# Side-chain changes in an antibody Fv directed at ribosomal protein bS6

The site on small ribosomal subunit protein bS6 from Halobacteroidaceae poses a mixed chemical problem. Its β-strands expose aliphatic and aromatic side chains among acidic and basic ones, so a binder must cover nonpolar surface while accommodating charges that are costly to remove from water.

Target sequence: MRKYETMFILNSDLEEEATESLVEKLTGVIADNDGELVDVDEWGTKELAYEINDQKAGYYTVVNFEGTPATVNELKRNYKINDNVMRYIVLRDE

Starting Fv sequence: VH: QVQLVQSGAEVKKPGSSVKVSCKASGGTDIHVAFHWVRQAPGQGLEWIGRIRLASGKTNYNQKFKGRATITADKSTSTAYMELSSLRSEDTAVYYCARDGDGVRFYLGYWGQGTLVTVSS VL: QIQLTQSPSSLSASVGDRVTITCSASSSVFDVYWYQQKPGKAPKAWIYWTDILESGVPSRFSGSGSGTDYTLTISSLQPEDFATYYCQQANSIPFTFGGGTKVEIK

Modelled complex:
């Protein structure tokens, strides 16, 4: 088990319910793949310093979690396949 | 816009401690982290650690574990770094930096630096 | 920890030249970040997420790369580009920087 931090930025055109559902889906990937959520910090809609996919804003969420390389790989796969995930990063804390 | 102003230069004896402050102005985002980076004379950049302003959670470069303590005061948007058991090789300019706007782990804003000289 | 190796460590070029700086990571990273530092000054944020220019950075600068190999390019070097450039990774703690590339104008 290692400590990680991830940030993902969702398409700001999503309605509130769709945004909540997607956050829950993505954070759920961690728990479903032998991970443990430590903290989920939804920053909400923020303006982007640069446009991504013609968007000037995105919905930011930062998650601290514990997991394995398999946890991280499945999380990354879910990020890559979802068109509403505009950008993401995963940091290994330790 | 965002400005980071650090405390002044310090001269220290080996074995003592130093505490450097970094006050941020012009920004109100509580979702940022403050970082400490040092640069020895004629050398490159070395990351010391960070603190998340809102939660107070810290991460340290293991090289400084047990010697560096990073704290922050949310109400004044001020970060602090204390380095103990100083040695001559700790002589460096110590920078504070803050996350960029909407870009985590990227040092978007930098303070002017604080020279800490350790000599006997 | 992830080591970043910058090449060259220094270079000298003429105004108008194309300059390329490389940053090689000891293991794969998502992105690198670049900083410009002039003598006696703090570093400045320059390029983030590998290829996105910080506000106010001239368009003659560009970044590229993936995996372990990254570059910063200046398409037409100007006198004000004299500086040392550092890359940084944030894939794992500790964050690490390259050793820097000092760019000098002939």
């Amino acid at each position: 088990m290692r400590k990680y931090e991830t940030m993902f930025i969702l398409n700001s055109d999503l309605e509130e319910e769709a945004t909540e559902s997607l956050v829950e889906k993505l954070t759920g990937v961690i728990a479903d793949n032998d991970g443990e959520l430590v903290d989920v910090d939804e920053w909400g809609t923020k303006e982007l310093a640069y446009e991504i996919n013609d968007q000037k804003a995105g919905y930011y969420t930062v998650v601290n979690f514990e997991g394995t390389p398999a946890t991280v790989n499945e999380l990354k796969r879910n990020y890559k396949i979802n068109d509403n995930v505009m950008r993401y990063i995963v940091l290994r804390d330790e | 816009q965002v400005q980071l102003v650090q405390s002044g230069a310090e001269v220290k004896k080996p074995g003592s401690s130093v505490k450097v402050s970094c006050k941020a102005s012009g920004g109100t985002d509580i979702h940022v982290a403050f970082h400490w980076v040092r640069q020895a004379p004629g050398q490159g950049l070395e990351w010391i650690g960070r603190i998340r302003l809102a939660s107070g959670k810290t991460n340290y470069n293991q090289k400084f574990k047990g010697r560096a303590t990073i704290t922050a005061d949310k109400s004044t948007s001020t970060a602090y770094m204390e380095l103990s058991s100083l040695r001559s090789e700790d002589t460096a300019v110590y920078y504070c930096a803050r996350d960029g706007d909407g870009v985590r782990f990227y040092l978007g804003y930098w303070g002017q630096g604080t020279l800490v000289t350790v000599s006997s | 920890q992830i080591q970043l190796t910058q090449s060259p460590s220094s270079l000298s070029a003429s105004v108008g030249d194309r300059v390329t700086i490389t940053c090689s990571a000891s293991s794969s990273v998502f992105d690198v970040y670049w900083y410009q530092q002039k003598p006696g000054k703090a570093p400045k944020a320059w390029i983030y997420w590998t290829d996105i220019l910080e506000s106010g950075v001239p368009s003659r600068f560009s970044g590229s790369g993936s995996g372990t190999d990254y570059t910063l390019t200046i398409s037409s070097l100007q006198p004000e580009d004299f500086a040392t450039y550092y890359c940084q990774q944030a894939n794992s703690i500790p964050f690490t920087f390259g050793g820097g590339t000092k760019v000098e104008i002939k």

All structures and binding effects described here are computed predictions, not measurements. Residues are numbered sequentially along each chain, and each trial is compared with the parent sequence, the best design up to that point.

## 1. Light-chain W49D + I93A

Once light-chain W49D + I93A is introduced, the predicted interaction with the target is undermined. In the parent sequence, light-chain W49 lies against target I9 and R87, while light-chain I93 touches target L91 and D93 and pairs with the target backbone at R92. The variant cannot be placed reliably, so lost nonpolar surface is only a plausible cause. Neither change is kept.

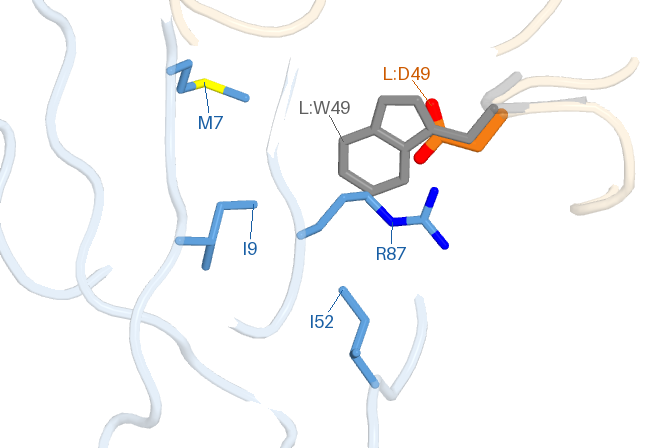
Light-chain W49D is overlaid on the parent pose near target M7, I9, I52 and R87, with the old side chain gray, the new one orange and target residues blue. The close-ups each come from a single predicted structure, whose polar contacts are dashed; the description keeps to bonds found in a majority of the models.

## 2. Light-chain I52G + N91Y

For light-chain I52G + N91Y, predicted binding is steady. Glycine gives up the isoleucine's contact with target Y50, while tyrosine keeps the backbone hydrogen bond to target R92 and adds packing against V90. Other contacts shift, including a new salt bridge from light-chain D31 to target R87. Gains and losses may cancel, and the parent sequence stands.

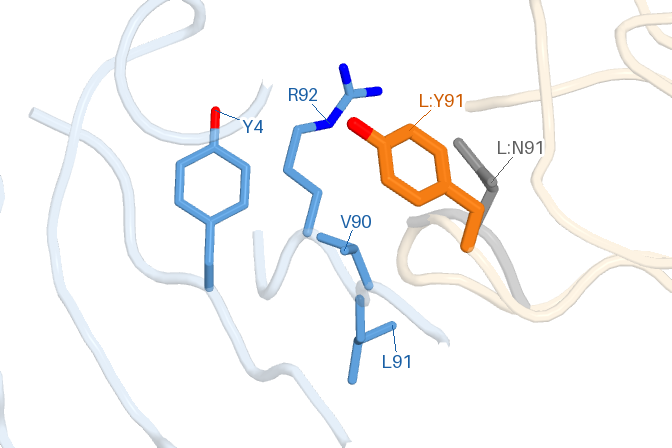
Light-chain N91Y is shown with target Y4, V90, L91 and R92.

## 3. Heavy-chain D29Y

With heavy-chain D29Y, computed binding comes out far weaker than for the parent sequence. The CDR-H1 aspartate forms a salt bridge with target K46, which a bulky, neutral tyrosine cannot reproduce. No dependable pose emerges for the variant, so the importance of this charge pair is an inference. The aspartate stays.

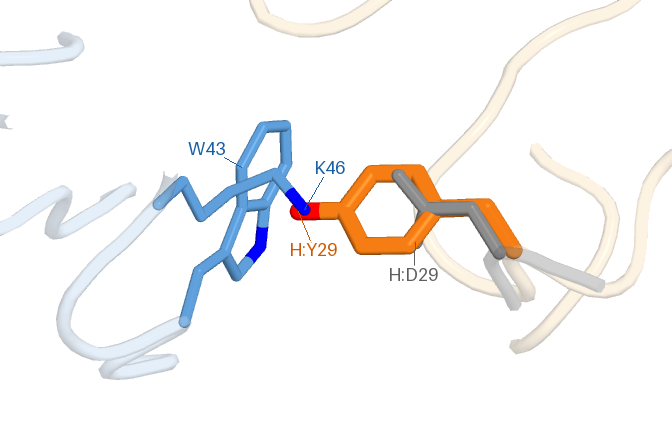
Heavy-chain D29Y is shown with target W43 and K46.

## 4. Heavy-chain R52K + light-chain F30D

Heavy-chain R52K + light-chain F30D leaves the modelled hold on the target much tighter. Heavy-chain position 52 exchanges a hydrogen bond to target N64 for a salt bridge with E5. Light-chain position 30, formerly resting against target K76, Y88 and V90, now forms a salt bridge with K76. Light-chain W49 also reaches target M7. Better charge pairing is a likely explanation, although the contributions cannot be separated. Both changes are carried forward.

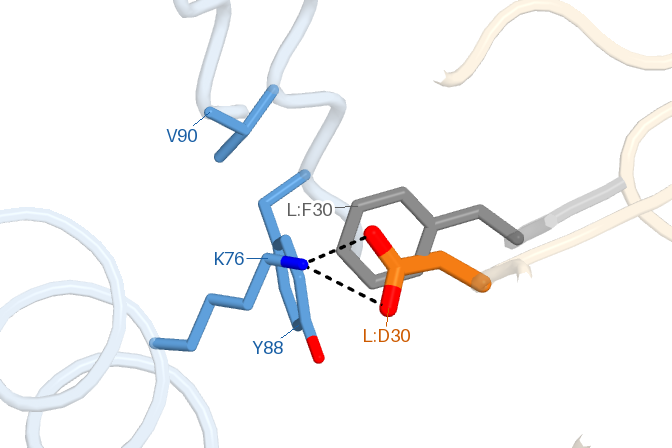
Light-chain F30D is shown with target K76, Y88 and V90.

## 5. Heavy-chain F105S + light-chain D30L

Heavy-chain F105S + light-chain D30L is predicted to render the Fv less potent at binding. The phenylalanine covers target E5, I89 and L91, whereas serine makes no persistent contact. Leucine touches target Y88 and I89 but forfeits the salt bridge to K76. Either loss could account for the decline, and both changes are dropped.

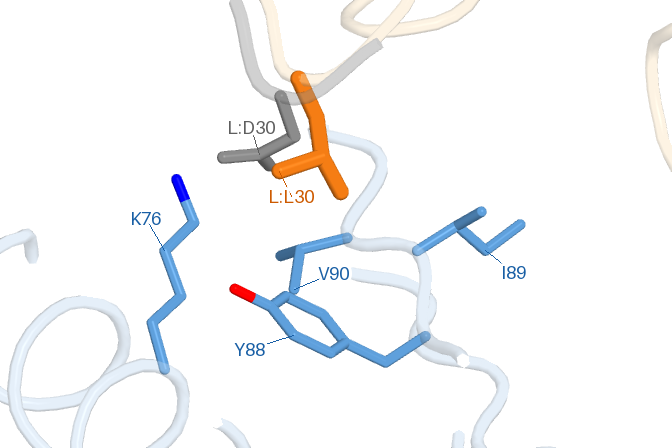
Light-chain D30L is shown with target K76, Y88, I89 and V90.

## 6. Heavy-chain A54K + F105Y

The prediction for heavy-chain A54K + F105Y is that binding improves. Where alanine has no stable partner, lysine forms a salt bridge with target D41. Tyrosine preserves the ring contacts with target E5, I89 and L91 and adds a hydrogen bond to E5. Elsewhere, light-chain N91 gains a hydrogen bond to the target V90 backbone, and light-chain W49 leaves target M7. The added polar contacts probably help, and both changes are kept.

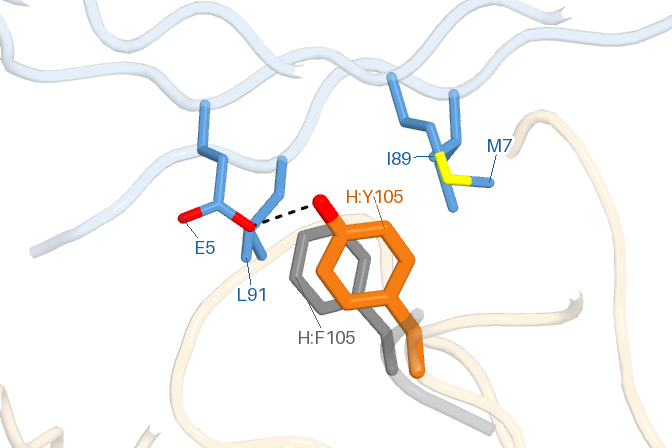
Heavy-chain F105Y is shown with target E5, M7, I89 and L91.

## 7. Heavy-chain R104L

Once heavy-chain R104L is made, the computed interaction is strengthened. Leucine retains the CDR-H3 arginine's contacts with target M7 and W43 but loses its salt bridge to E5, while light-chain N91 gains contact with target I89. A nonpolar residue may suit this methionine and tryptophan patch because it covers the surface without partly burying a charge. The change enters the parent sequence.

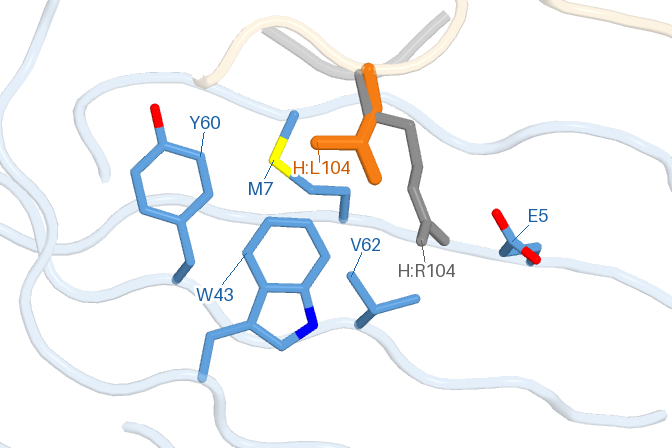
Heavy-chain R104L is shown with target E5, M7, W43, Y60 and V62.

## 8. Light-chain W49Q

For light-chain W49Q, predicted binding is lower. Glutamine stays against target R87 and hydrogen-bonds to it and to Y50, but lacks the tryptophan's contact with I9. Light-chain N91 also disengages from target I89 and V90. The new hydrogen bonds, which compete with water, apparently cannot replace a broad aromatic face. Tryptophan is retained.

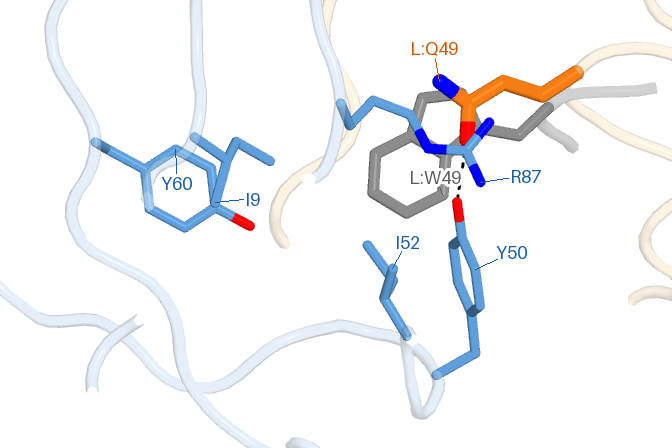
Light-chain W49Q is shown with target I9, Y50 and R87.

## 9. Light-chain Y48P + W49P

With light-chain Y48P + W49P, modelled binding comes out weaker than for the parent sequence. Light-chain position 48 loses target Y50, and position 49 keeps target R87 but not I9. Light-chain N91 again releases target I89 and V90. Consecutive prolines remove both aromatic rings and may also distort the entry to CDR-L2. Neither is kept.

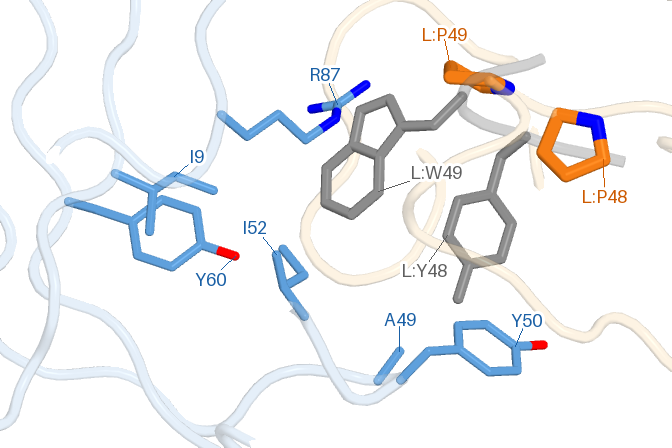
Light-chain Y48P + W49P is shown with target I9, Y50 and R87.

## 10. Light-chain N91D + I93S

Light-chain N91D + I93S leaves the predicted hold on the target about as it was. Aspartate loses the asparagine's contacts with target I89 and V90, and serine loses target L91 while still touching D93. Both keep their backbone hydrogen bonds to target R92, which may explain the tolerance, as may a new salt bridge from heavy-chain R50 to target D93. The parent sequence is unchanged.

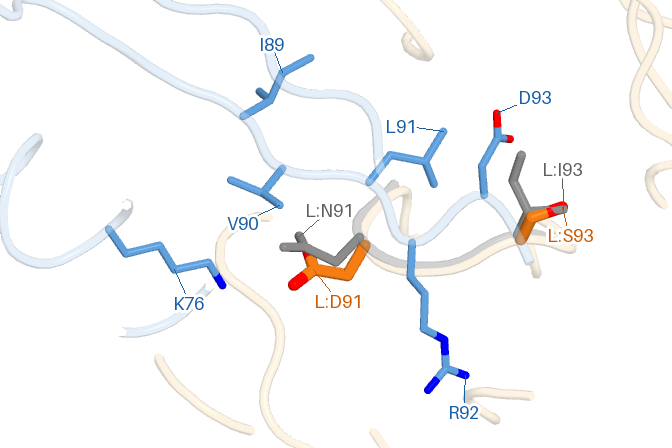
Light-chain N91D + I93S is shown with target K76 and I89 through D93.

## 11. Light-chain W49Y + N91E

Light-chain W49Y + N91E is expected to render the Fv neither more nor less potent at binding. Tyrosine contacts target R87 but not I9. Glutamate trades target I89 and V90 for a salt bridge with K76, keeping the backbone bond to R92. Since glutamine loses target I9 too in trial 8, an aromatic ring may matter more than that contact, although the new salt bridge could mask a cost. Neither change is adopted.

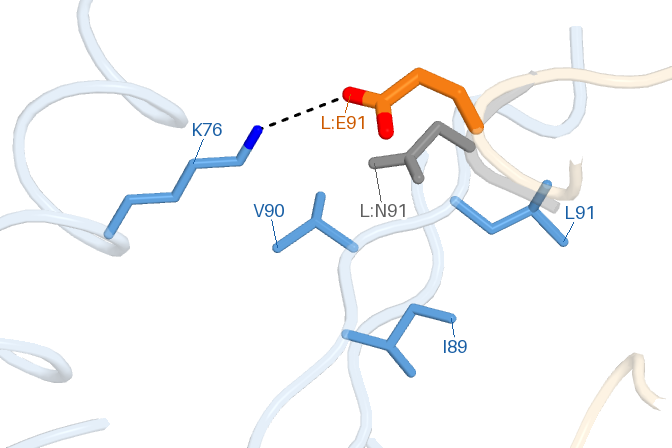
Light-chain N91E is shown with target K76, I89, V90 and L91.

## 12. Heavy-chain L104P + light-chain D30N

The computed result for heavy-chain L104P + light-chain D30N is that binding improves. Proline, like leucine, sits against target M7 and W43. Asparagine gives up the salt bridge to target K76 and a hydrogen bond to the V90 backbone, instead bonding to the Y88 backbone and touching I89. Light-chain N91 also loses its bond to target V90. These contacts do not clearly explain the gain, though proline may stiffen CDR-H3. Both changes are carried forward.

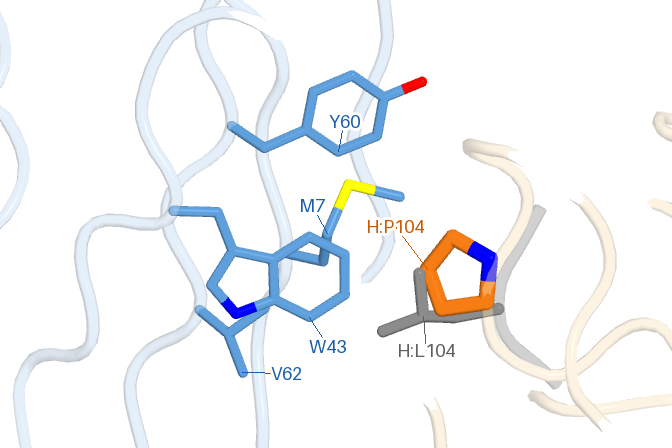
Heavy-chain L104P is shown with target M7, W43, Y60 and V62.

## 13. Heavy-chain R50Q + K52N

Once heavy-chain R50Q + K52N is introduced, the predicted interaction is weakened. Both basic residues form salt bridges with target E5, and the lysine also hydrogen-bonds to target N64. Neither amide finds a lasting partner. Heavy-chain K57 takes up target E5, N64 and D93, but this apparently fails to offset the lost positive charge. The changes are discarded.

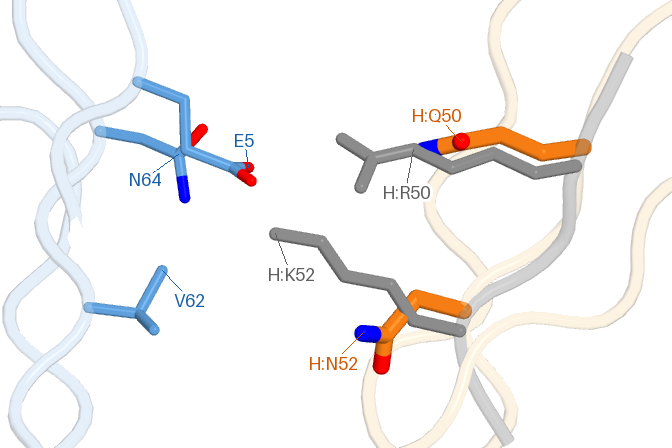
Heavy-chain R50Q + K52N is shown with target E5, V62 and N64.

## 14. Light-chain Y48V + I93K

For light-chain Y48V + I93K, modelled binding is much lower. Valine still touches target Y50, and lysine keeps the isoleucine's contacts while adding salt bridges to target E5 and D93. However, heavy-chain N59 loses its hydrogen bond to target D93, and light-chain N30 leaves target I89. The missing ring, or a lysine crowded near the basic heavy-chain residues, could be responsible. The parent sequence stands.

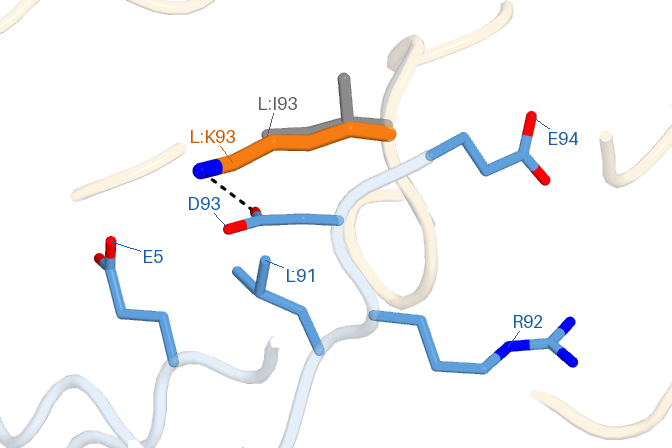
Light-chain I93K is shown with target E5 and L91 through E94.

## 15. Light-chain Y48D

With light-chain Y48D, predicted binding comes out far weaker than for the parent sequence. This framework position still contacts target Y50, but light-chain W49 shifts from target I9 to M7 and Y50. Heavy-chain K52 loses target N64, and light-chain N30 loses target I89. The tyrosine ring may both cover target Y50 and brace the adjacent tryptophan, consistent with trials 9 and 14. It is retained.

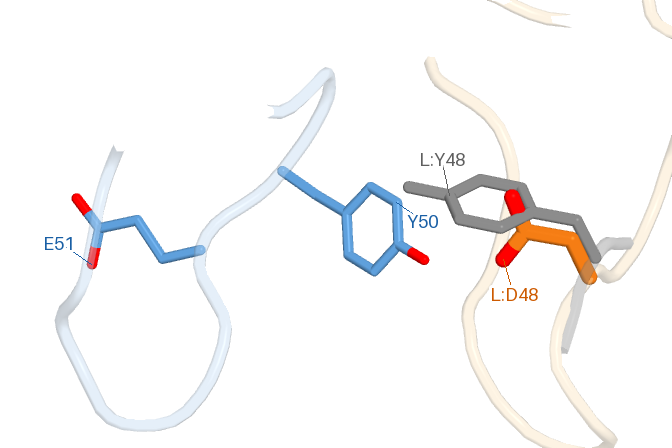
Light-chain Y48D is shown with target Y50 and E51.

## 16. Heavy-chain K57R

Heavy-chain K57R leaves the computed hold on the target essentially as it was. Lysine only grazes target D39, whereas arginine rests against target N64. The exchange preserves charge at a seemingly peripheral position and is not adopted.

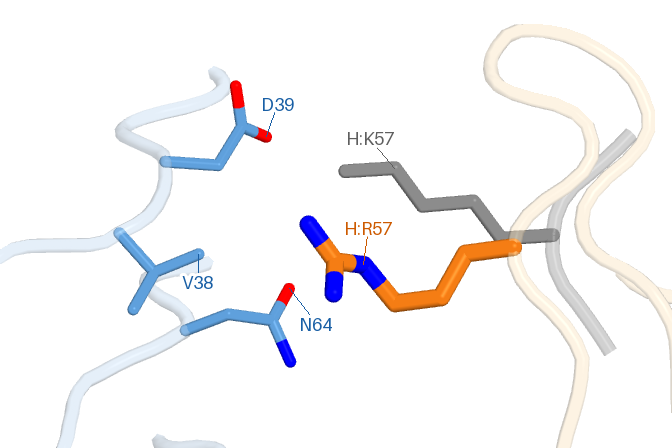
Heavy-chain K57R is shown with target V38, D39 and N64.

## Final design and site preferences

The best design is that of trial 12, predicted to bind far better than the starting Fv, with a confidently modelled interface. It carries heavy-chain R52K + A54K + R104P + F105Y and light-chain F30N.

Final Fv sequence: VH: QVQLVQSGAEVKKPGSSVKVSCKASGGTDIHVAFHWVRQAPGQGLEWIGRIKLKSGKTNYNQKFKGRATITADKSTSTAYMELSSLRSEDTAVYYCARDGDGVPYYLGYWGQGTLVTVSS VL: QIQLTQSPSSLSASVGDRVTITCSASSSVNDVYWYQQKPGKAPKAWIYWTDILESGVPSRFSGSGSGTDYTLTISSLQPEDFATYYCQQANSIPFTFGGGTKVEIK

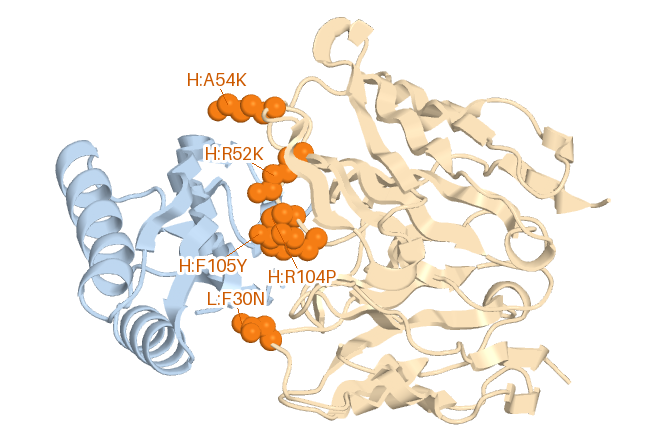
The final complex is shown with the target pale blue, the Fv pale orange and side chains that differ from the start as orange spheres.

On the heavy chain, the predictions favor nonpolar contacts flanked by matched charges. Proline or leucine at 104 covers target M7 and W43, and an aromatic residue at 105 covers target I89 and L91, with tyrosine also bonding to E5. The favored charges are aspartate at 29 facing target K46, basic residues at 50 and 52 facing target E5, and lysine at 54 facing target D41.

On the light chain, they favor tyrosine at 48 against target Y50, an aromatic residue at 49 against target R87, and a small polar residue at 30. Positions 91 and 93 pair with the target backbone at R92 and tolerate several side chains. Preferences drawn only from paired changes remain less certain.

The predictions argue against removing the light-chain rings at 48 and 49, neutralizing the heavy-chain partners of target K46 and E5, or placing arginine at heavy-chain 104. Lysine at light-chain 93 is also suspect. An added salt bridge or hydrogen bond does not by itself signal better predicted binding, particularly when aromatic packing is lost with it.